Designing a nanobody against an Enterobacter winged helix-turn-helix protein

The target is a winged helix-turn-helix domain-containing protein from Enterobacter.

Target sequence: MLNTIAIGTSLTLDVQTRELTWTDTQESVTLPQSAYLCLAALAEAQGEVLSQEQLMEIGWRSAGVEVIDDSVRVMITKLRRAFAQLDLQEAITLIAVTRSGYRLLVREASSELPPPAQDEPAVPDVPPVAAHAPARDCRF

Starting nanobody, numbered sequentially: QVQLVETGGGLVQPGGSLRLSCTASGFTFNMLFSTWYRQAPGKQRELVAVILAKSGIRNYTDSVRGRFTISRDNTKNMVYLQMNSLKPEDTAVYYCNVGGSSSWGQGTQVTVSS

Modelled complex:
Amino acid sequence: MLNTIAIGTSLTLDVQTRELTWTDTQESVTLPQSAYLCLAALAEAQGEVLSQEQLMEIGWRSAGVEVIDDSVRVMITKLRRAFAQLDLQEAITLIAVTRSGYRLLVREASSELPPPAQDEPAVPDVPPVAAHAPARDCRF
Amino acid sequence: QVQLVETGGGLVQPGGSLRLSCTASGFTFNMLFSTWYRQAPGKQRELVAVILAKSGIRNYTDSVRGRFTISRDNTKNMVYLQMNSLKPEDTAVYYCNVGGSSSWGQGTQVTVSS
Repeated sequence: MLNTIAIGTSLTLDVQTRELTWTDTQESVTLPQSAYLCLAALAEAQGEVLSQEQLMEIGWRSAGVEVIDDSVRVMITKLRRAFAQLDLQEAITLIAVTRSGYRLLVREASSELPPPAQDEPAVPDVPPVAAHAPARDCRF
Repeated sequence: QVQLVETGGGLVQPGGSLRLSCTASGFTFNMLFSTWYRQAPGKQRELVAVILAKSGIRNYTDSVRGRFTISRDNTKNMVYLQMNSLKPEDTAVYYCNVGGSSSWGQGTQVTVSS
């Protein structure tokens, strides 16, 4: 069993510490257990949707913890904050799929893969802001 | 369609051990997680363990942590539950599940009694 799980090429998730680390900077955040388990499951689903019920089973029922209303949405918010804290909100996105659940989109840094027909998904389901600064260095 | 068959249950004294097995067919485990549930008489079915298919990350309810071990064999499409230090409150019918599927097997009875 591996001690770490790679998410894309730039992130690792430590199995024992629940630390999510951006490998370029070595900055990390520690995830709550539910967020850690759900992120691991979303990552290995490779872009497929996990239903709210599947996320509730993985993140809460597996530990014998009762699931309250909005538990999944709150956990998704915590994951988005963790990604933002690591400055990764452009590289990794949690997409809400109406009435179906959530999926994880990982946009690879293109240092190895210049953009020949990149699989660029639709913009995130969060409202784009006008201050979504394109001058935010679309540079590689 | 997923088909699930649980085996390995039986009667055991407190402190004993059993190893449950689950054979799943009709779907690949590579994209899913696997679980063990149990249902004691008069109670609702409860999840006791989960394992993620690719990473092998495991989690357990507090009542079984340290005593039960979930594992899987991807080459045989098998999921296992090693149960050690069994207690009378572990008495239940045990069911496996794959990916939160609505398909269930018949389960396997575990009885812990002196």

Every structure and binding outcome here is a computer prediction, not a laboratory measurement.

Problem: What do L52I and K54N, in the binder's CDR2, do to the predicted strength of the complex?

Solution: They weaken it greatly, so the starting design remains the reference. There, L52 rests against target A40, A41 and E44, while K54 hydrogen-bonds to target E44 and Q46. The candidate cannot be placed reliably, and either change could be responsible.

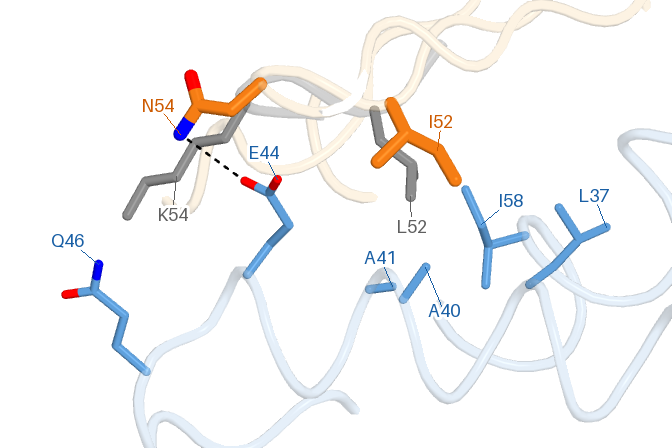
L52I and K54N near target A40, A41, E44 and Q46, with old side chains gray, new ones orange and target residues blue. Only one of the repeated predictions is pictured each time, with dashes for its possible hydrogen bonds; a bond that most other predictions lack is treated as absent in the text.

Problem: Would F29S in CDR1 with R58T in CDR2 be a gain or a loss for binding?

Solution: A predicted gain, and this becomes the reference. Binder R58 only grazes target M1, and F29, S29 and T58 make no lasting contact, so the contacts do not explain the improvement.

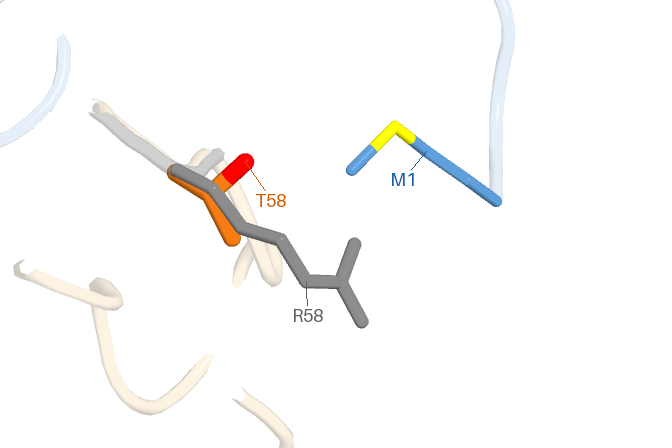
R58T beside target M1.

Problem: What is the expected binding outcome of L52I with G56T, both in CDR2?

Solution: Probably much diminished binding. Binder I52 keeps leucine's partners, and position 56 trades a faint touch on target M1 for one on N3. However, binder A53 and K54 lose hydrogen bonds to target E44 and Q46, and binder T61 leaves target A63. Both new side chains branch near the backbone, and either may distort the loop.

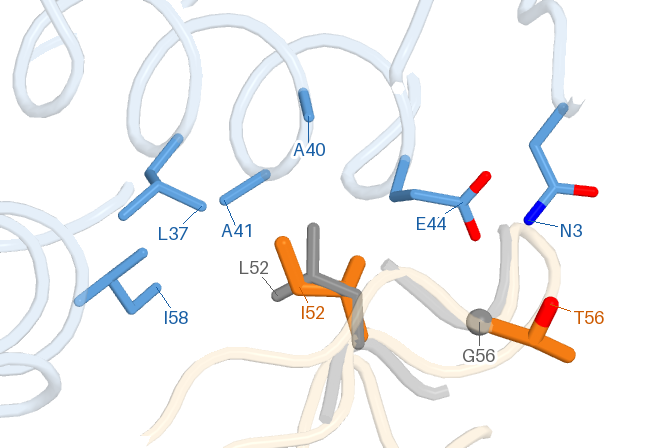
L52I and G56T with target N3, A40, A41 and E44.

Problem: Is G99N, in CDR3, predicted to improve, impair or maintain binding?

Solution: It is predicted to improve binding, and joins the reference. Binder position 99 keeps its backbone hydrogen bond to target Q54, and binder N30 gains one to target E48. Asparagine may steady the loops, though the contacts do not establish why it helps.

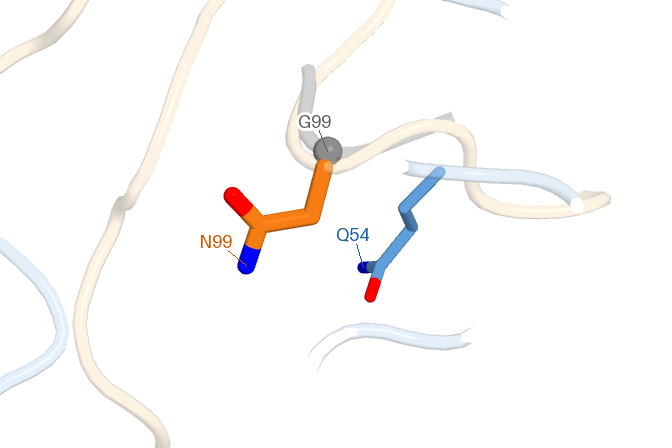
G99N beside target Q54.

Problem: Might a candidate with L32F in CDR1 and L52Q in CDR2 be expected to bind more poorly?

Solution: Yes, far poorer binding is expected. The nanobody docks differently. Its F32 adds target A41, E44 and I58 to leucine's partners, A45 and L50. Its Q52 abandons target A40 and A41, meeting I5 and hydrogen-bonding to E44 and the A6 backbone. A polar amide may suit that alanine patch poorly.

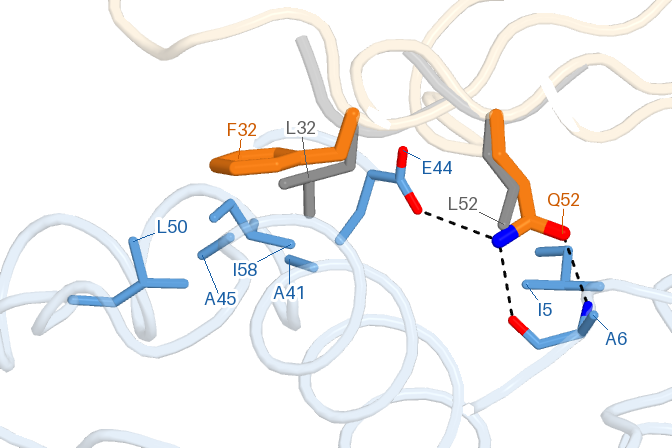
L52Q and L32F near target I5, A6, E44 and L50, with the old binder laid onto the new pose.

Problem: What happens to predicted affinity when F33E enters CDR1?

Solution: It falls sharply. Binder F33 lies against target Q54 and I58. Glutamate hydrogen-bonds to Q54 and still meets I58, but replacing an aromatic ring with a negative charge beside that hydrophobic residue, and near target E57, is probably costly.

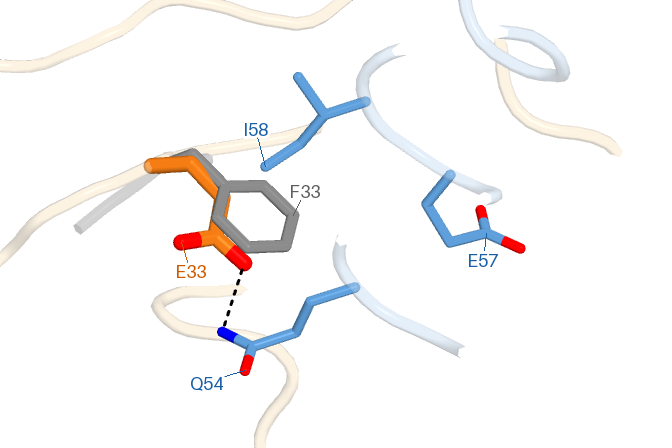
F33E with target Q54, E57 and I58.

Problem: What do N30S in CDR1 and N99G in CDR3 do to the modelled complex?

Solution: They weaken it. Binder S30 only brushes target E48, losing asparagine's hydrogen bond, while G99 keeps the backbone bond to target Q54. Undoing the helpful G99N could account for the loss by itself.

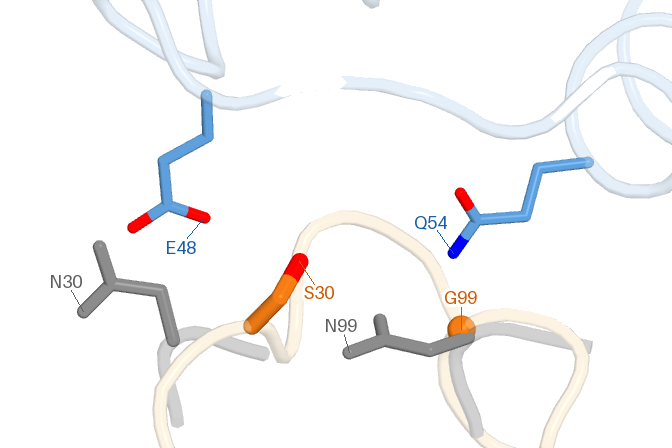
N99G and N30S with target E48 and Q54.

Problem: Would S101T, in CDR3, be a gain or a loss for binding?

Solution: Neither, by prediction, so the reference keeps serine. Neither side chain engages the target consistently, which probably leaves the extra methyl group little to affect.

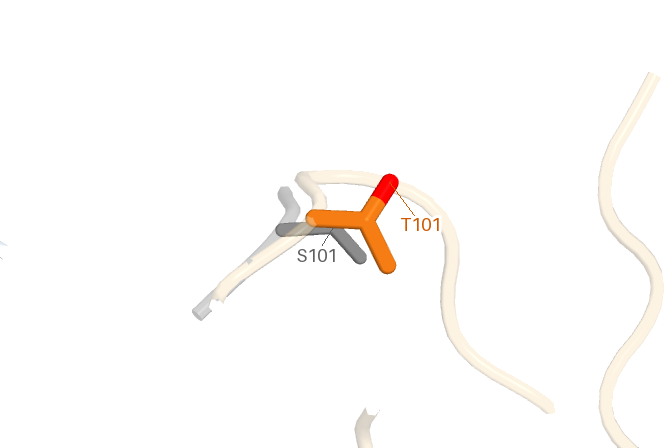
S101T, with no target residue close enough to draw.

Problem: What is the expected outcome of V50F with K54Y, both in CDR2?

Solution: Probably diminished binding. Binder F50 reaches target I58 as well as S62. Binder Y54 keeps its own backbone bond to target E44, but loses lysine's bonds to Q46 and the E44 backbone. Binder N59 and N30 also lose hydrogen bonds, to target S62 and E48. The two bulky rings may disturb the polar network.

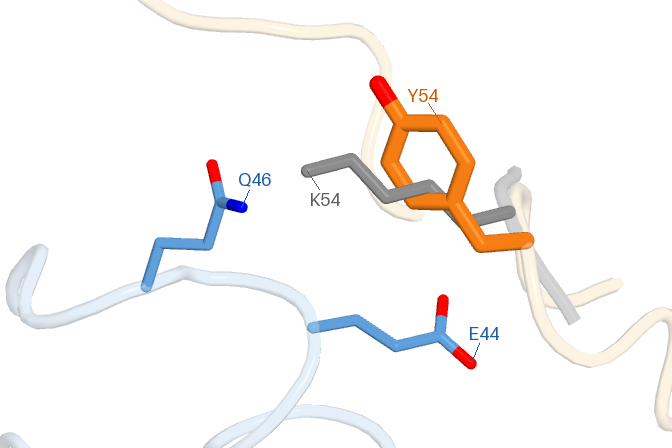
K54Y with target E44 and Q46.

Problem: Do K54R in CDR2 and N99G in CDR3 improve, impair or maintain predicted binding?

Solution: They likely impair it. Binder R54 keeps the positive charge and most of lysine's contacts, losing only the bond to the target's E44 backbone. Binder G99 still bonds to target Q54. Because the favorable N99 is also removed, arginine's own effect is unclear.

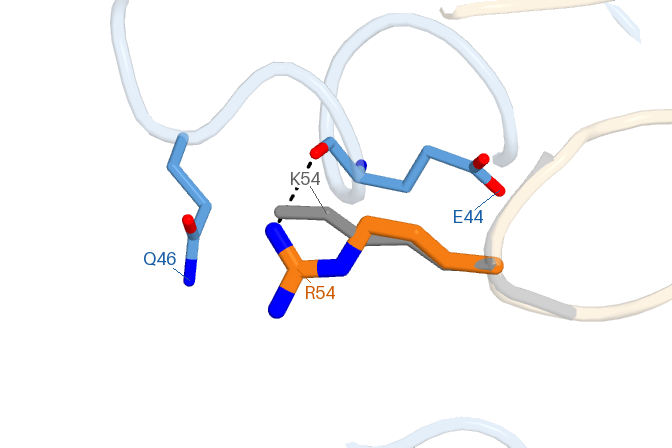
K54R with target E44 and Q46.

Problem: Might V50S with N59W, both in CDR2, be expected to make the nanobody bind more poorly?

Solution: Yes, much poorer binding is expected. Binder S50 nearly loses valine's contact with target S62. Binder W59 lies against target S62 and A63, giving up L37 and asparagine's hydrogen bond to S62. The nanobody shifts, breaking the backbone bond between its T61 and target S62. Tryptophan may be too large here, though the smaller serine could contribute.

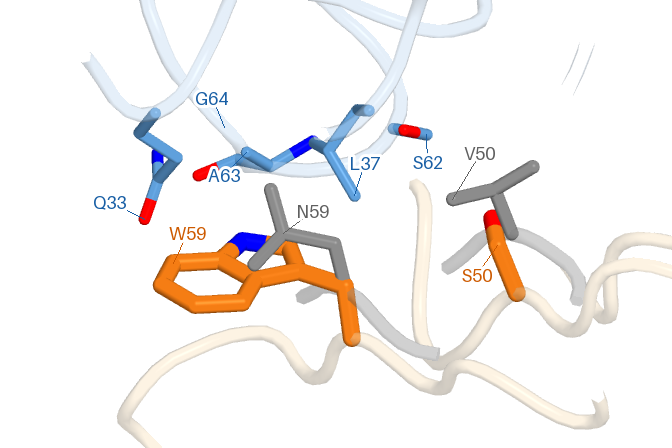
N59W and V50S with target L37, S62 and A63.

Problem: What happens to computed affinity with L32F in CDR1 and I57L in CDR2?

Solution: It falls. Binder F32 keeps target A45 and L50 and adds E48, while binder L57 keeps target V15 and Y36 and adds L37. The added contacts do not explain the decline, and neither change can be singled out.

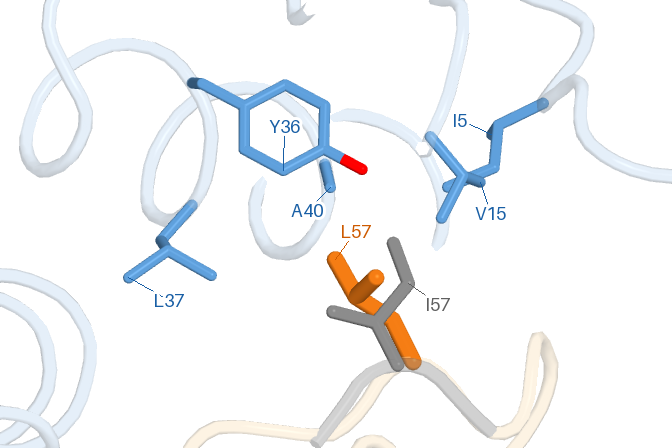
I57L with target V15, Y36 and L37.

Problem: What do F33L in CDR1 and L52V in CDR2 do to the predicted strength of the complex?

Solution: They weaken it severely, leaving no dependable binding arrangement. Both shrink hydrophobic side chains, one facing target Q54 and I58, the other target A40, A41 and E44. The smaller residues may fail to fill these spaces.

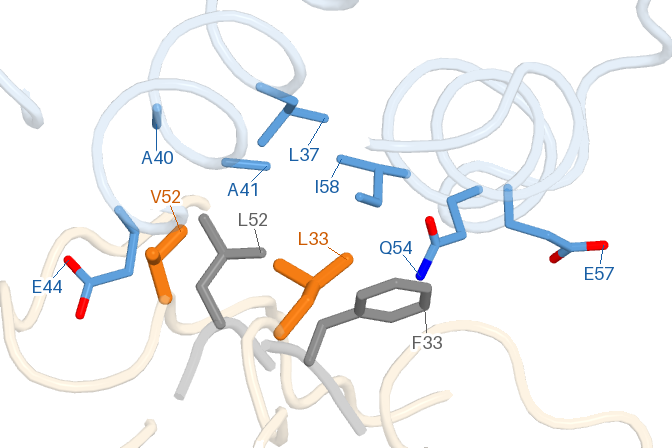
L52V and F33L with target A40, A41, E44, Q54 and I58.

Problem: Would N99Q, in CDR3, be a gain or a loss for binding?

Solution: A predicted loss. The backbone bond to target Q54 survives, but binder N30 loses its bond to target E48. Glutamine offers the same amide one carbon farther out, so side-chain length appears to matter.

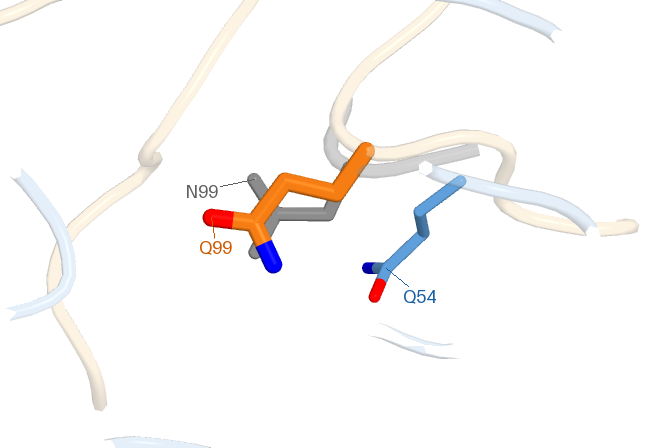
N99Q beside target Q54.

Problem: What is the expected outcome of S55G in CDR2 with N99H in CDR3?

Solution: Probably far weaker binding, with no reliable placement on the target. Binder S55 bonds to target E44 through both backbone and hydroxyl, and glycine lacks that hydroxyl. Histidine puts a ring at the position that bonds to target Q54. Either could be damaging.

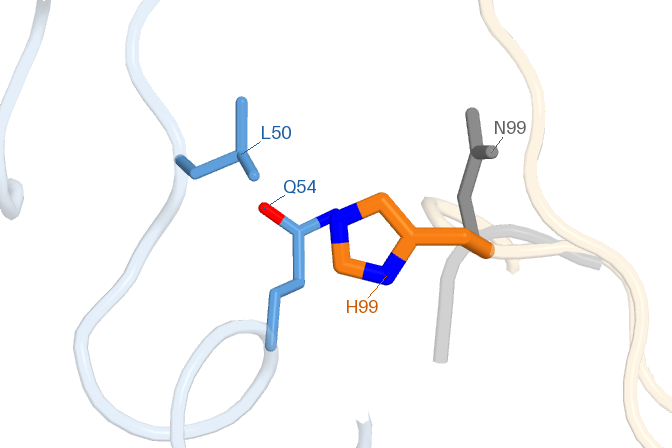
N99H near target L50 and Q54, with the candidate laid onto the earlier design's pose.

Problem: Does N30H, in CDR1, improve, impair or maintain predicted binding?

Solution: It is expected to maintain binding, and the reference stands. Binder H30 only skims target E48, losing asparagine's hydrogen bond at no clear cost. That bond therefore seems dispensable, and is unlikely to explain the preference for N99 alone.

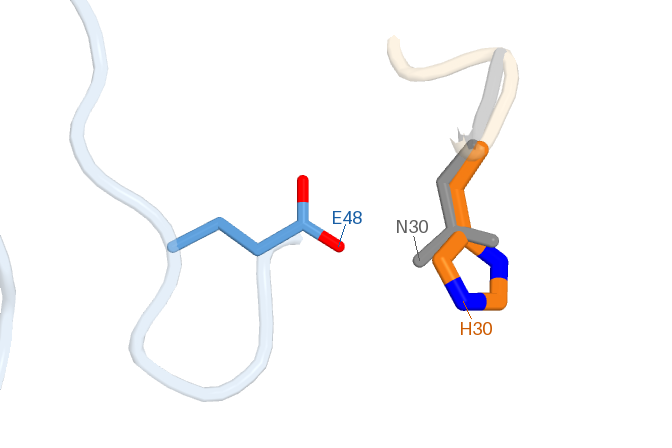
N30H beside target E48.

Problem: Might a candidate with N59T in CDR2 and N99Y in CDR3 be expected to bind more poorly?

Solution: Yes, far poorer binding is expected. Binder T59 preserves asparagine's contacts with target L37 and S62. Binder Y99 swaps the backbone bond to target Q54 for a bond to the V49 backbone, and leans on L50 and Q54. Binder N30, L47 and T61 lose contacts with target E48, R61 and A63. Tyrosine's bulk is the likelier cause, though it is not tested alone.

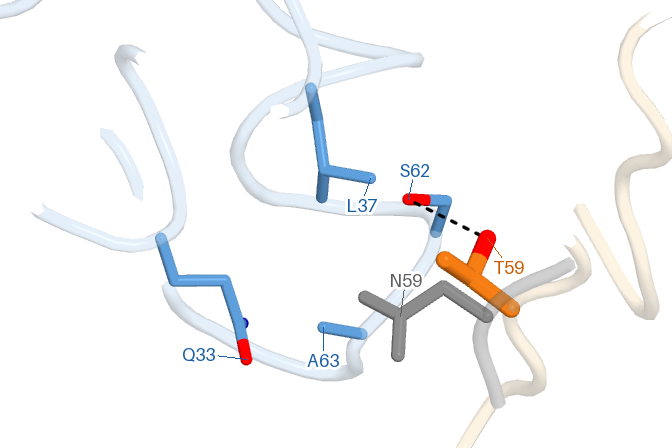
N59T with target L37 and S62.

Problem: What happens to predicted affinity with A53L in CDR2 and G100A in CDR3?

Solution: It rises, and both changes are kept. Binder L53 only grazes target E44, as alanine does. Binder A100 lightly touches target Q54 and E57, where glycine has no lasting contact, and binder N59 gains a hydrogen bond to target Q33. Alanine may stiffen CDR3, but neither change can take sole credit.

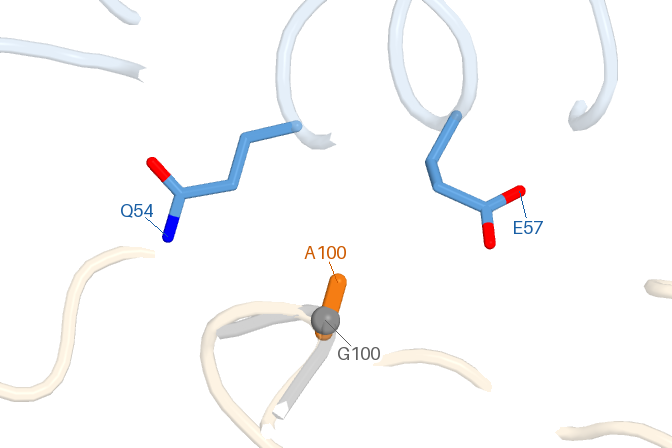
G100A with target Q54 and E57.

This candidate is the best overall. It carries F29S, A53L, R58T, G99N and G100A, and is predicted to bind far better than the start, with a confidently modelled interface.

Final sequence: QVQLVETGGGLVQPGGSLRLSCTASGFTSNMLFSTWYRQAPGKQRELVAVILLKSGITNYTDSVRGRFTISRDNTKNMVYLQMNSLKPEDTAVYYCNVNASSSWGQGTQVTVSS

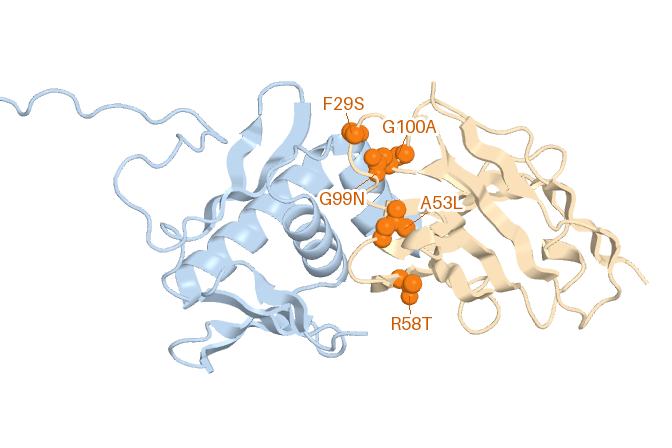
The final complex, with the target pale blue, the binder pale orange and side chains that differ from the start as orange spheres.

The predictions favor preserving two hydrophobic anchors on the binder: aromatic F33 against target Q54 and I58, and L52 against target A40, A41 and E44. Every candidate altering position 52 fares far worse, though always with a second change. Binder L32 on target A45 and binder I57 on target I5, V15 and Y36 add nonpolar contact.

Around these anchors, the predictions favor well-fitted hydrogen-bonding groups. Binder K54 and S55 hold target E44, with lysine also reaching Q46. Binder N59 and the T61 backbone hold target S62, flanked by nonpolar L47 and V50, while framework Y37 bonds to target E57. At binder position 99, asparagine outperforms glycine and glutamine.

The models argue against a negative charge at binder position 33 and, less certainly, against large rings at 50, 54, 59 and 99. Positions 30 and 101 tolerate the substitutions tried singly. The predicted gains all come from positions with little direct side-chain contact, with the central anchors left intact.